Nanobody design against a Leptospiraceae Hpt domain

A phenylalanine set among leucines marks the largely helical site on this target, an Hpt domain-containing protein from a Leptospiraceae bacterium. All structures and binding effects described here are modeled estimates that have not been tested by experiment.

Target sequence: MGDLTSIIDPVKMEELRKLGGDTNEFLLELLNNYQSRFAELITEIEGHHNAGNLDGLRRSVHSLKGATVSLGLLNISRIIKDLDAEVKQANVDNVETSIKAMRDLEPELLELIAALQ

Starting nanobody sequence: EVQLVESGGGLVQTGGSLRLSCTASGSFDRLKYMGWYRQVPGTQYELVAGISSSGSTNYEDSVKGRFTISRDNAKNTLYLQMNSLKPEDTGMYYCAGVDFRLFRFSWGQGTQVTVSS

Computed backbone of the complex, before any changes:
Amino acid sequence: MGDLTSIIDPVKMEELRKLGGDTNEFLLELLNNYQSRFAELITEIEGHHNAGNLDGLRRSVHSLKGATVSLGLLNISRIIKDLDAEVKQANVDNVETSIKAMRDLEPELLELIAALQ
Amino acid sequence: EVQLVESGGGLVQTGGSLRLSCTASGSFDRLKYMGWYRQVPGTQYELVAGISSSGSTNYEDSVKGRFTISRDNAKNTLYLQMNSLKPEDTGMYYCAGVDFRLFRFSWGQGTQVTVSS
Repeated sequence: MGDLTSIIDPVKMEELRKLGGDTNEFLLELLNNYQSRFAELITEIEGHHNAGNLDGLRRSVHSLKGATVSLGLLNISRIIKDLDAEVKQANVDNVETSIKAMRDLEPELLELIAALQ
Repeated sequence: EVQLVESGGGLVQTGGSLRLSCTASGSFDRLKYMGWYRQVPGTQYELVAGISSSGSTNYEDSVKGRFTISRDNAKNTLYLQMNSLKPEDTGMYYCAGVDFRLFRFSWGQGTQVTVSS
């Protein structure tokens, strides 16, 4: 079992746990809903990119960044922050690479969820 | 975008009862986890009672058996029935919910509960 502090910001995790009453139930509900939203937004990002829809791409990337940062998910945040900055400047060169990198991180998200059960 | 408005606070003697209500200006559909929080000045918010979208509840130990949280999604209203009130229950009570698309808390303005000896 890996060190969870490499996956989620421990300060943010404790803040979210306290809002749920010092149990993992609230944090787990947040993360399960995030996992579903993550999959939806990755599909939207890919679709907008493939269609050349820069405005849709910017909005979906920004949405994923907001959700990811709010939960303190460290590795996904690093990728999506960079992608958000790039698409704001109409730079789409790394979109496919960023999608793959974020999809490759879904197992660590599932590991976090499992560890908090 | 969703605004939460609390009501039902007031001054009550030890042993008395109050029912707090929290009405949303928008749909509860996006507020999957909701709760009642209280704050003594100079401290962080503490969860008093929470309710998940599935209806699972959790309570702070000091209120178990005395307080009951419930939600009516058709009326966009969250309730807290407070029985057998004690002076240590005195505080500002806030309704809050999490928007699972934005992953942010929506908070009400609070309602004062004061329990006199």

Residues are numbered sequentially along each chain, not by an antibody scheme. At the start, the nanobody's Tyr33, Val98 and Phe105 gather around the target's Phe26, while its Phe100 and Phe103 lie against the stretch from Glu29 to Arg37 of the target. Every change is made in the nanobody, and each design is compared with the working design, the best one so far.

The first design has lysine in place of Ser56 and leucine in place of Val98, and predicted affinity decreases. Ser56 in CDR2 only grazes the target's Glu25, whereas Val98 in CDR3 rests on its Phe26. The variant has no reliable pose; leucine may crowd the ring, but the changes cannot be separated.

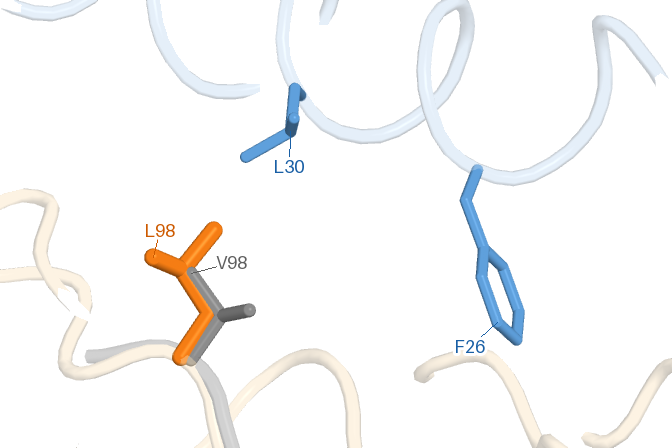
Leucine in place of Val98 near the target's Phe26 and Leu30, with the old side chain gray, the new one orange and target residues blue. Dashes in these pictures mark polar contacts in a single prediction; the text goes by what most predictions agree on, which may be fewer bonds.

With methionine in place of Tyr33 and histidine in place of Phe100, predicted affinity also decreases. Tyr33 in CDR1 lies against the target's Phe26, and Phe100 in CDR3 covers its Glu29, Leu30 and Asn33. The pose becomes uncertain, perhaps because one ring is lost and the other turns polar.

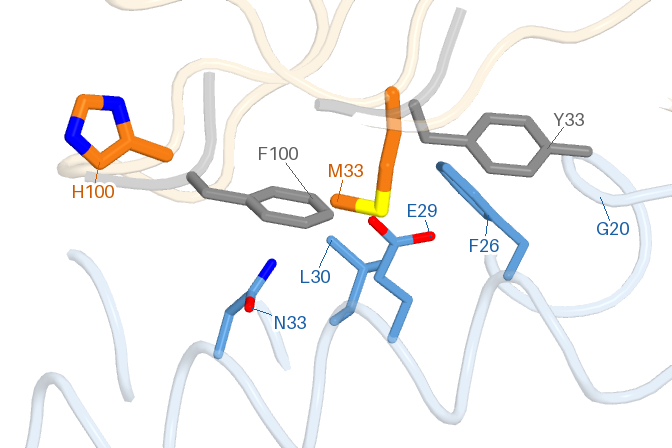
Methionine in place of Tyr33 and histidine in place of Phe100, with the target's Phe26, Glu29, Leu30 and Asn33.

Histidine in place of Tyr33 leaves predicted affinity about the same. The smaller ring still meets the target's Phe26 and adds a hydrogen bond to its Glu29, with no net benefit. The starting sequence remains the working design.

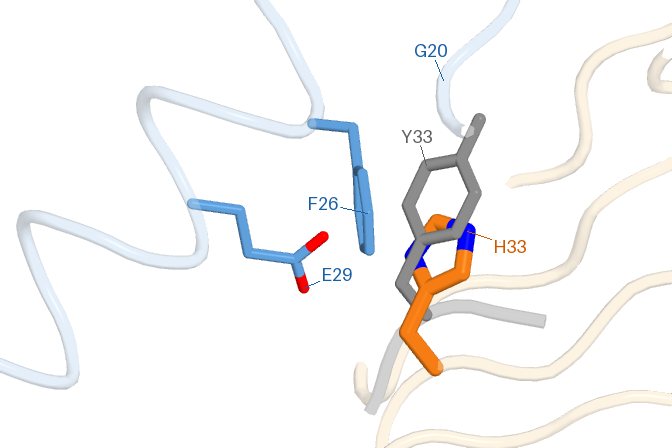
Histidine in place of Tyr33 beside the target's Phe26 and Glu29.

Tyrosine in place of Arg104 makes little difference to predicted affinity. Neither side chain at this CDR3 position keeps a steady contact with the target, which probably explains why the charge is dispensable.

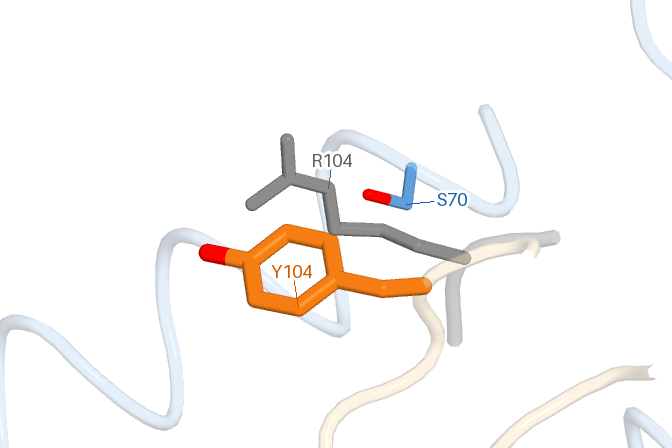
Tyrosine in place of Arg104, with the target's Ser70.

The next design combines histidine in place of Ser52, threonine in place of Phe100 and aspartate in place of Phe103. Predicted affinity decreases sharply, and no dependable pose remains. Ser52 in CDR2 only brushes the target's Glu29, but Phe103 in CDR3 spans its Leu30, Asn33, Tyr34, Arg37, Ala67 and Leu71. Removing two rings and putting a charge on this largely nonpolar patch is the likely cost.

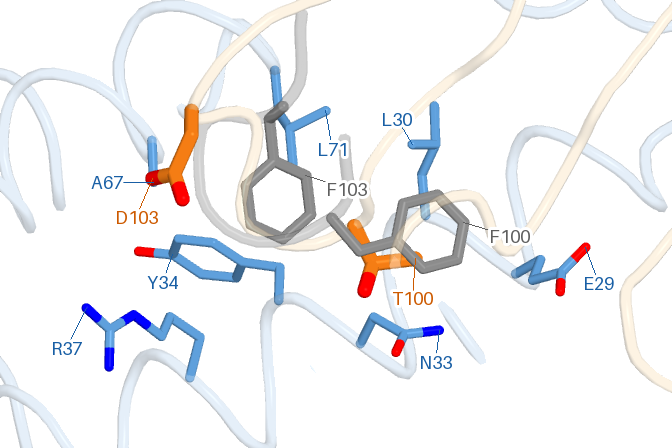
Aspartate in place of Phe103 and threonine in place of Phe100, laid onto the earlier pose near the target's Leu30, Tyr34 and Leu71.

Predicted affinity holds roughly steady with tyrosine in place of Ser56. The longer side chain lies against the target's Glu25 and hydrogen bonds to it. Such a bond competes with water, which may be why it earns nothing, and the change is not kept.

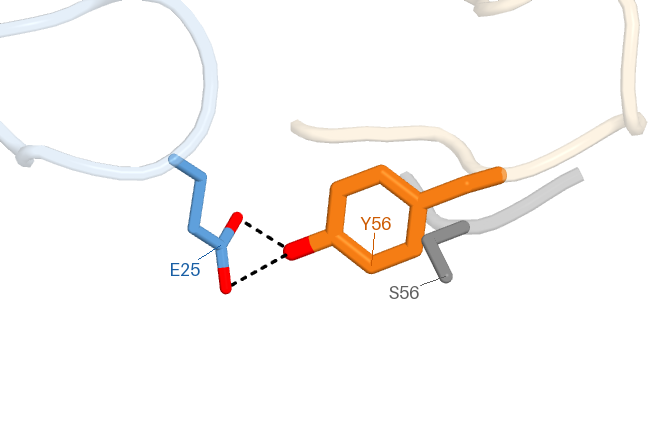
Tyrosine in place of Ser56 next to the target's Glu25.

Phenylalanine in place of Tyr33, tryptophan in place of Phe100 and glycine in place of Leu102 together bring a large decrease in predicted affinity. The first two alter rings that meet the target's Phe26 and Leu30, while Leu102 hardly reaches its Ser70. Tryptophan may be too bulky, or glycine may loosen CDR3; without a trustworthy pose, the cause stays open.

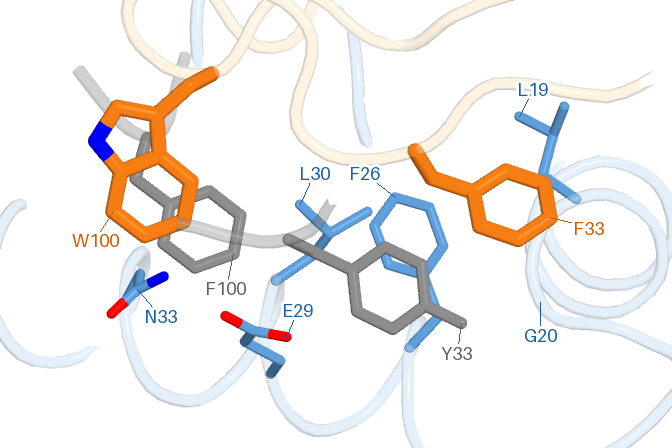
Tryptophan in place of Phe100 and phenylalanine in place of Tyr33, with the target's Phe26, Glu29, Leu30 and Asn33.

With tyrosine in place of Arg101, predicted affinity is essentially unchanged. This CDR3 arginine sits close to the like charge of the target's Arg37, and tyrosine instead stacks against that residue and hydrogen bonds to it. The apparently better pairing gains nothing, so the repulsion may be minor.

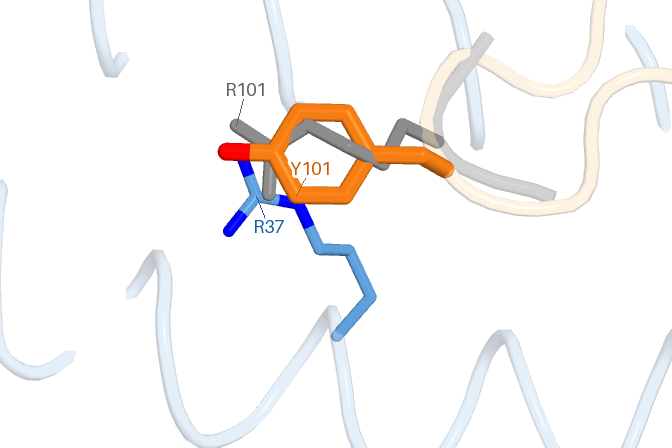
Tyrosine in place of Arg101 beside the target's Arg37.

A design with glycine in place of Ser53, isoleucine in place of Leu102 and glutamine in place of Phe105 shows a steep decrease in predicted affinity. Glycine cannot make the hydrogen bond from Ser53 in CDR2 to the target's Glu29, and glutamine puts a polar group where a CDR3 ring covers its Leu19 and Phe26. Either could help explain why the pose is unresolved.

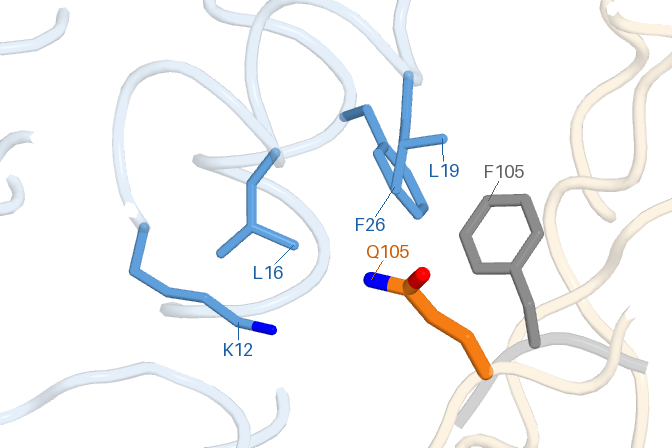
Glutamine in place of Phe105 near the target's Leu16, Leu19 and Phe26.

Lysine in place of Arg101, paired with leucine in place of Phe105, decreases predicted affinity and again yields no reliable pose. Lysine retains the positive charge that lies near the target's Arg37. Leucine is nonpolar, but may cover the target's Leu19 and Phe26 less well than a ring.

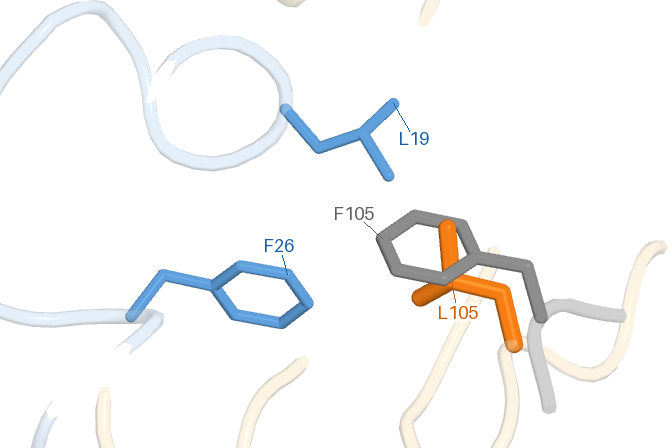
Leucine in place of Phe105, with the target's Leu19 and Phe26.

With lysine in place of Asn58, predicted affinity increases. This CDR2 position trades a hydrogen bond to the target's Gly20 backbone for one to Thr23 in the same loop, and the nanobody's Arg101 now leans on the target's Arg37. Lysine's reach and flexibility may suit the loop. This becomes the working design.

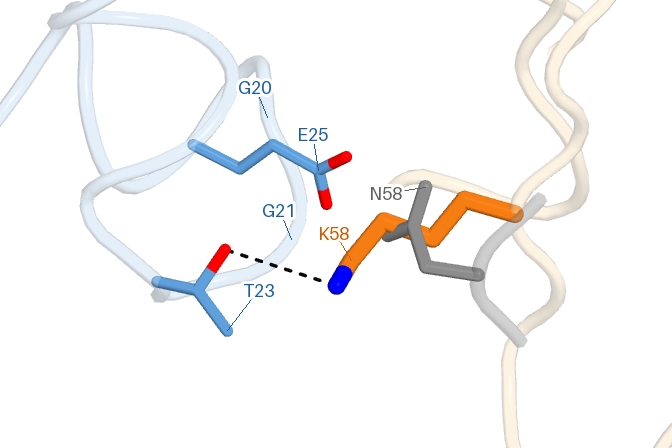
Lysine in place of Asn58 near the target's Gly20, Gly21, Thr23 and Glu25.

Next come lysine in place of Arg101 and isoleucine in place of Phe103, and predicted affinity decreases. Arg101 lies against the target's Arg37 and makes a backbone hydrogen bond with it, whereas lysine scarcely reaches it. Isoleucine keeps the target's Asn33, Ala67 and Leu71 but loses Leu30, Tyr34 and Arg37. New contacts from the nanobody's Phe100 and Phe105 apparently fail to compensate.

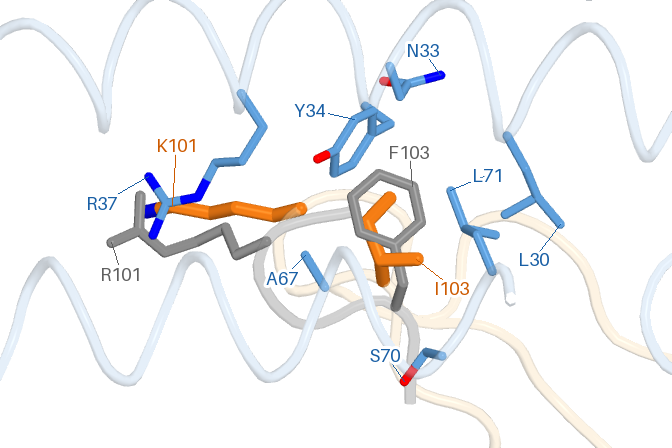
Isoleucine in place of Phe103 and lysine in place of Arg101, with the target's Leu30, Tyr34, Arg37 and Leu71.

Alanine in place of Phe100 is enough for a large decrease in predicted affinity. A methyl group cannot span the target's Glu29, Leu30 and Asn33, and the pose becomes unreliable. This single change suggests that the ring is an anchor.

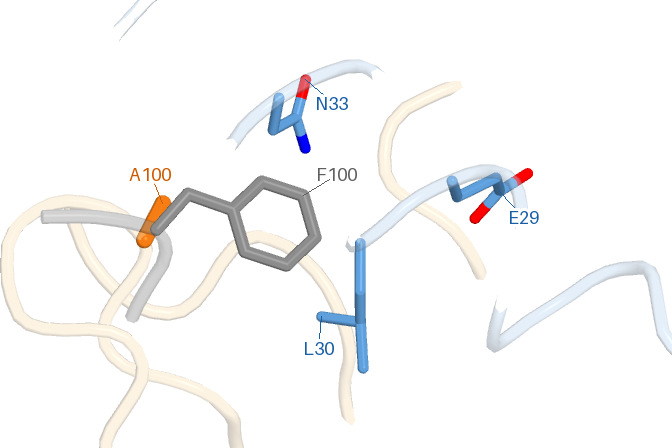
Alanine in place of Phe100 near the target's Glu29, Leu30 and Asn33.

Predicted affinity decreases with histidine in place of Lys58 and isoleucine in place of Leu102. Histidine bonds to the target's Gly20 backbone rather than Thr23, and isoleucine skims less of the surface around its Ala67. The nanobody's Arg101 also stops resting on the target's Arg37. Either change may be responsible.

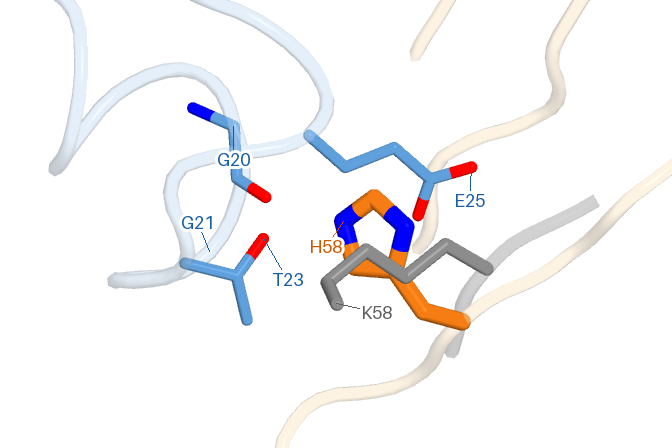
Histidine in place of Lys58, with the target's Gly20, Gly21, Thr23 and Glu25.

Threonine in place of Phe103 causes a marked decrease in predicted affinity, with no credible pose. A small side chain bearing a hydroxyl probably cannot cover the patch formed by the target's Leu30, Tyr34, Ala67 and Leu71.

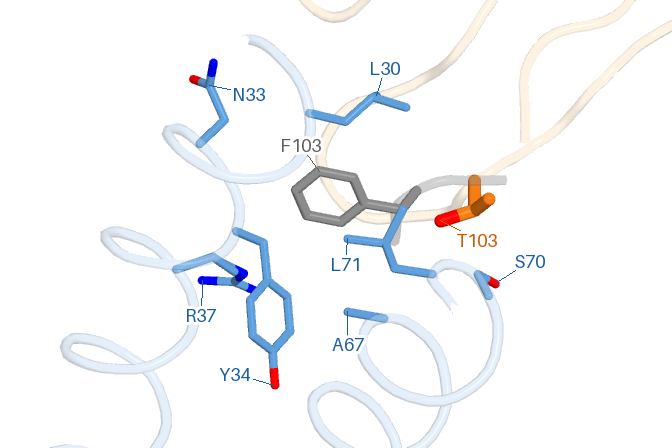
Threonine in place of Phe103, laid onto the earlier pose near the target's Leu30, Tyr34, Ala67 and Leu71.

With serine in place of Arg30, tryptophan in place of Tyr33 and isoleucine in place of Phe103, predicted affinity increases. Position 30 in CDR1 makes no steady contact either way, and tryptophan offers the target's Phe26 a broader ring. This time isoleucine keeps all of phenylalanine's partners except the target's Arg37, which Arg101 also stops leaning on. The nanobody's Gln44, Phe100 and Phe105 gain the target's Glu15, Phe26 and Leu30, respectively. No one change can take the credit, and all three enter the working design.

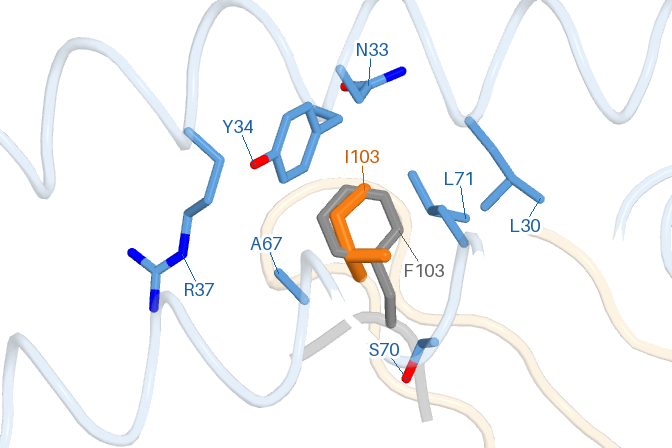
Isoleucine in place of Phe103 among the target's Leu30, Asn33, Tyr34, Ala67 and Leu71.

When threonine goes in place of Ile103, predicted affinity decreases greatly and the pose is no longer dependable. Both side chains are beta-branched, so the lost nonpolar bulk and added hydroxyl are the likely problem beside the target's Leu30 and Leu71.

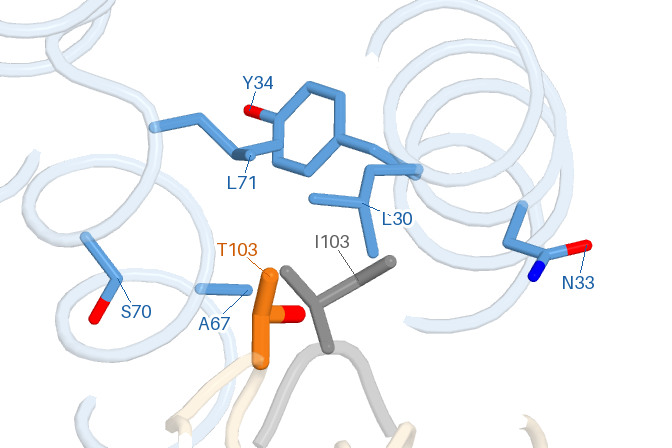
Threonine in place of Ile103, with the target's Leu30, Tyr34, Ala67 and Leu71.

Threonine in place of Ser52 and asparagine in place of Asp99 increase predicted affinity, and both are kept. Neither the CDR2 nor the CDR3 position touches the target steadily before or after, and the nanobody's Gln44 loses the target's Glu15. The contacts do not explain the gain.

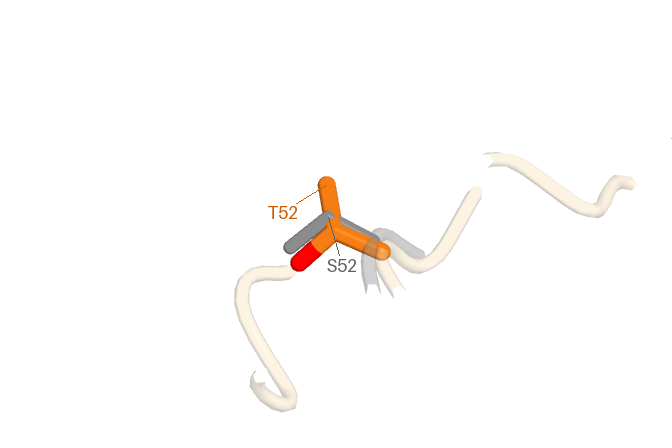
Threonine in place of Ser52, with no target residue close enough to draw.

This last design is the best overall, with a confidently modeled interface and a large increase in predicted affinity over the start. It carries Ser30, Trp33, Thr52, Lys58, Asn99 and Ile103.

Final nanobody sequence: EVQLVESGGGLVQTGGSLRLSCTASGSFDSLKWMGWYRQVPGTQYELVAGITSSGSTKYEDSVKGRFTISRDNAKNTLYLQMNSLKPEDTGMYYCAGVNFRLIRFSWGQGTQVTVSS

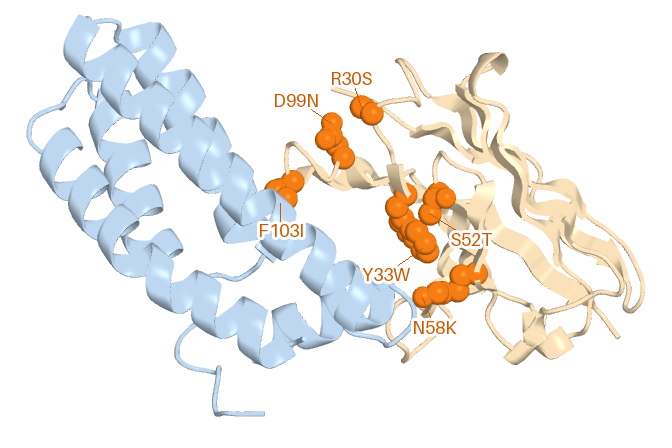
The final complex, with the target pale blue, the nanobody pale orange and side chains that differ from the start as orange spheres.

The predictions favor nonpolar cover over the target's Phe26, Leu30 and their neighbors. On the nanobody, that means phenylalanine at 100, a sizeable hydrophobic side chain at 103 (isoleucine or phenylalanine), and a ring at 33, where tryptophan belongs to the best combination. Val98 and Phe105 complete the cover and are worth retaining, though neither is changed alone. The framework's Tyr37 and Trp107 rest on the target's Leu19 and remain untested.

Among polar positions, the models prefer lysine at 58, although its final hydrogen bond is to the target's Gly20 backbone, so the Thr23 bond cannot be assumed to explain its benefit. Arg101 ends in a salt bridge with the target's Glu40; tyrosine is tolerated there, while both designs with lysine lose predicted affinity. Extra hydrogen bonds to the target's Glu25, Glu29 or Arg37 bring no computed gain on their own. Above all, the predictions argue against shrinking the nanobody's Phe100 or putting a small polar side chain at its position 103.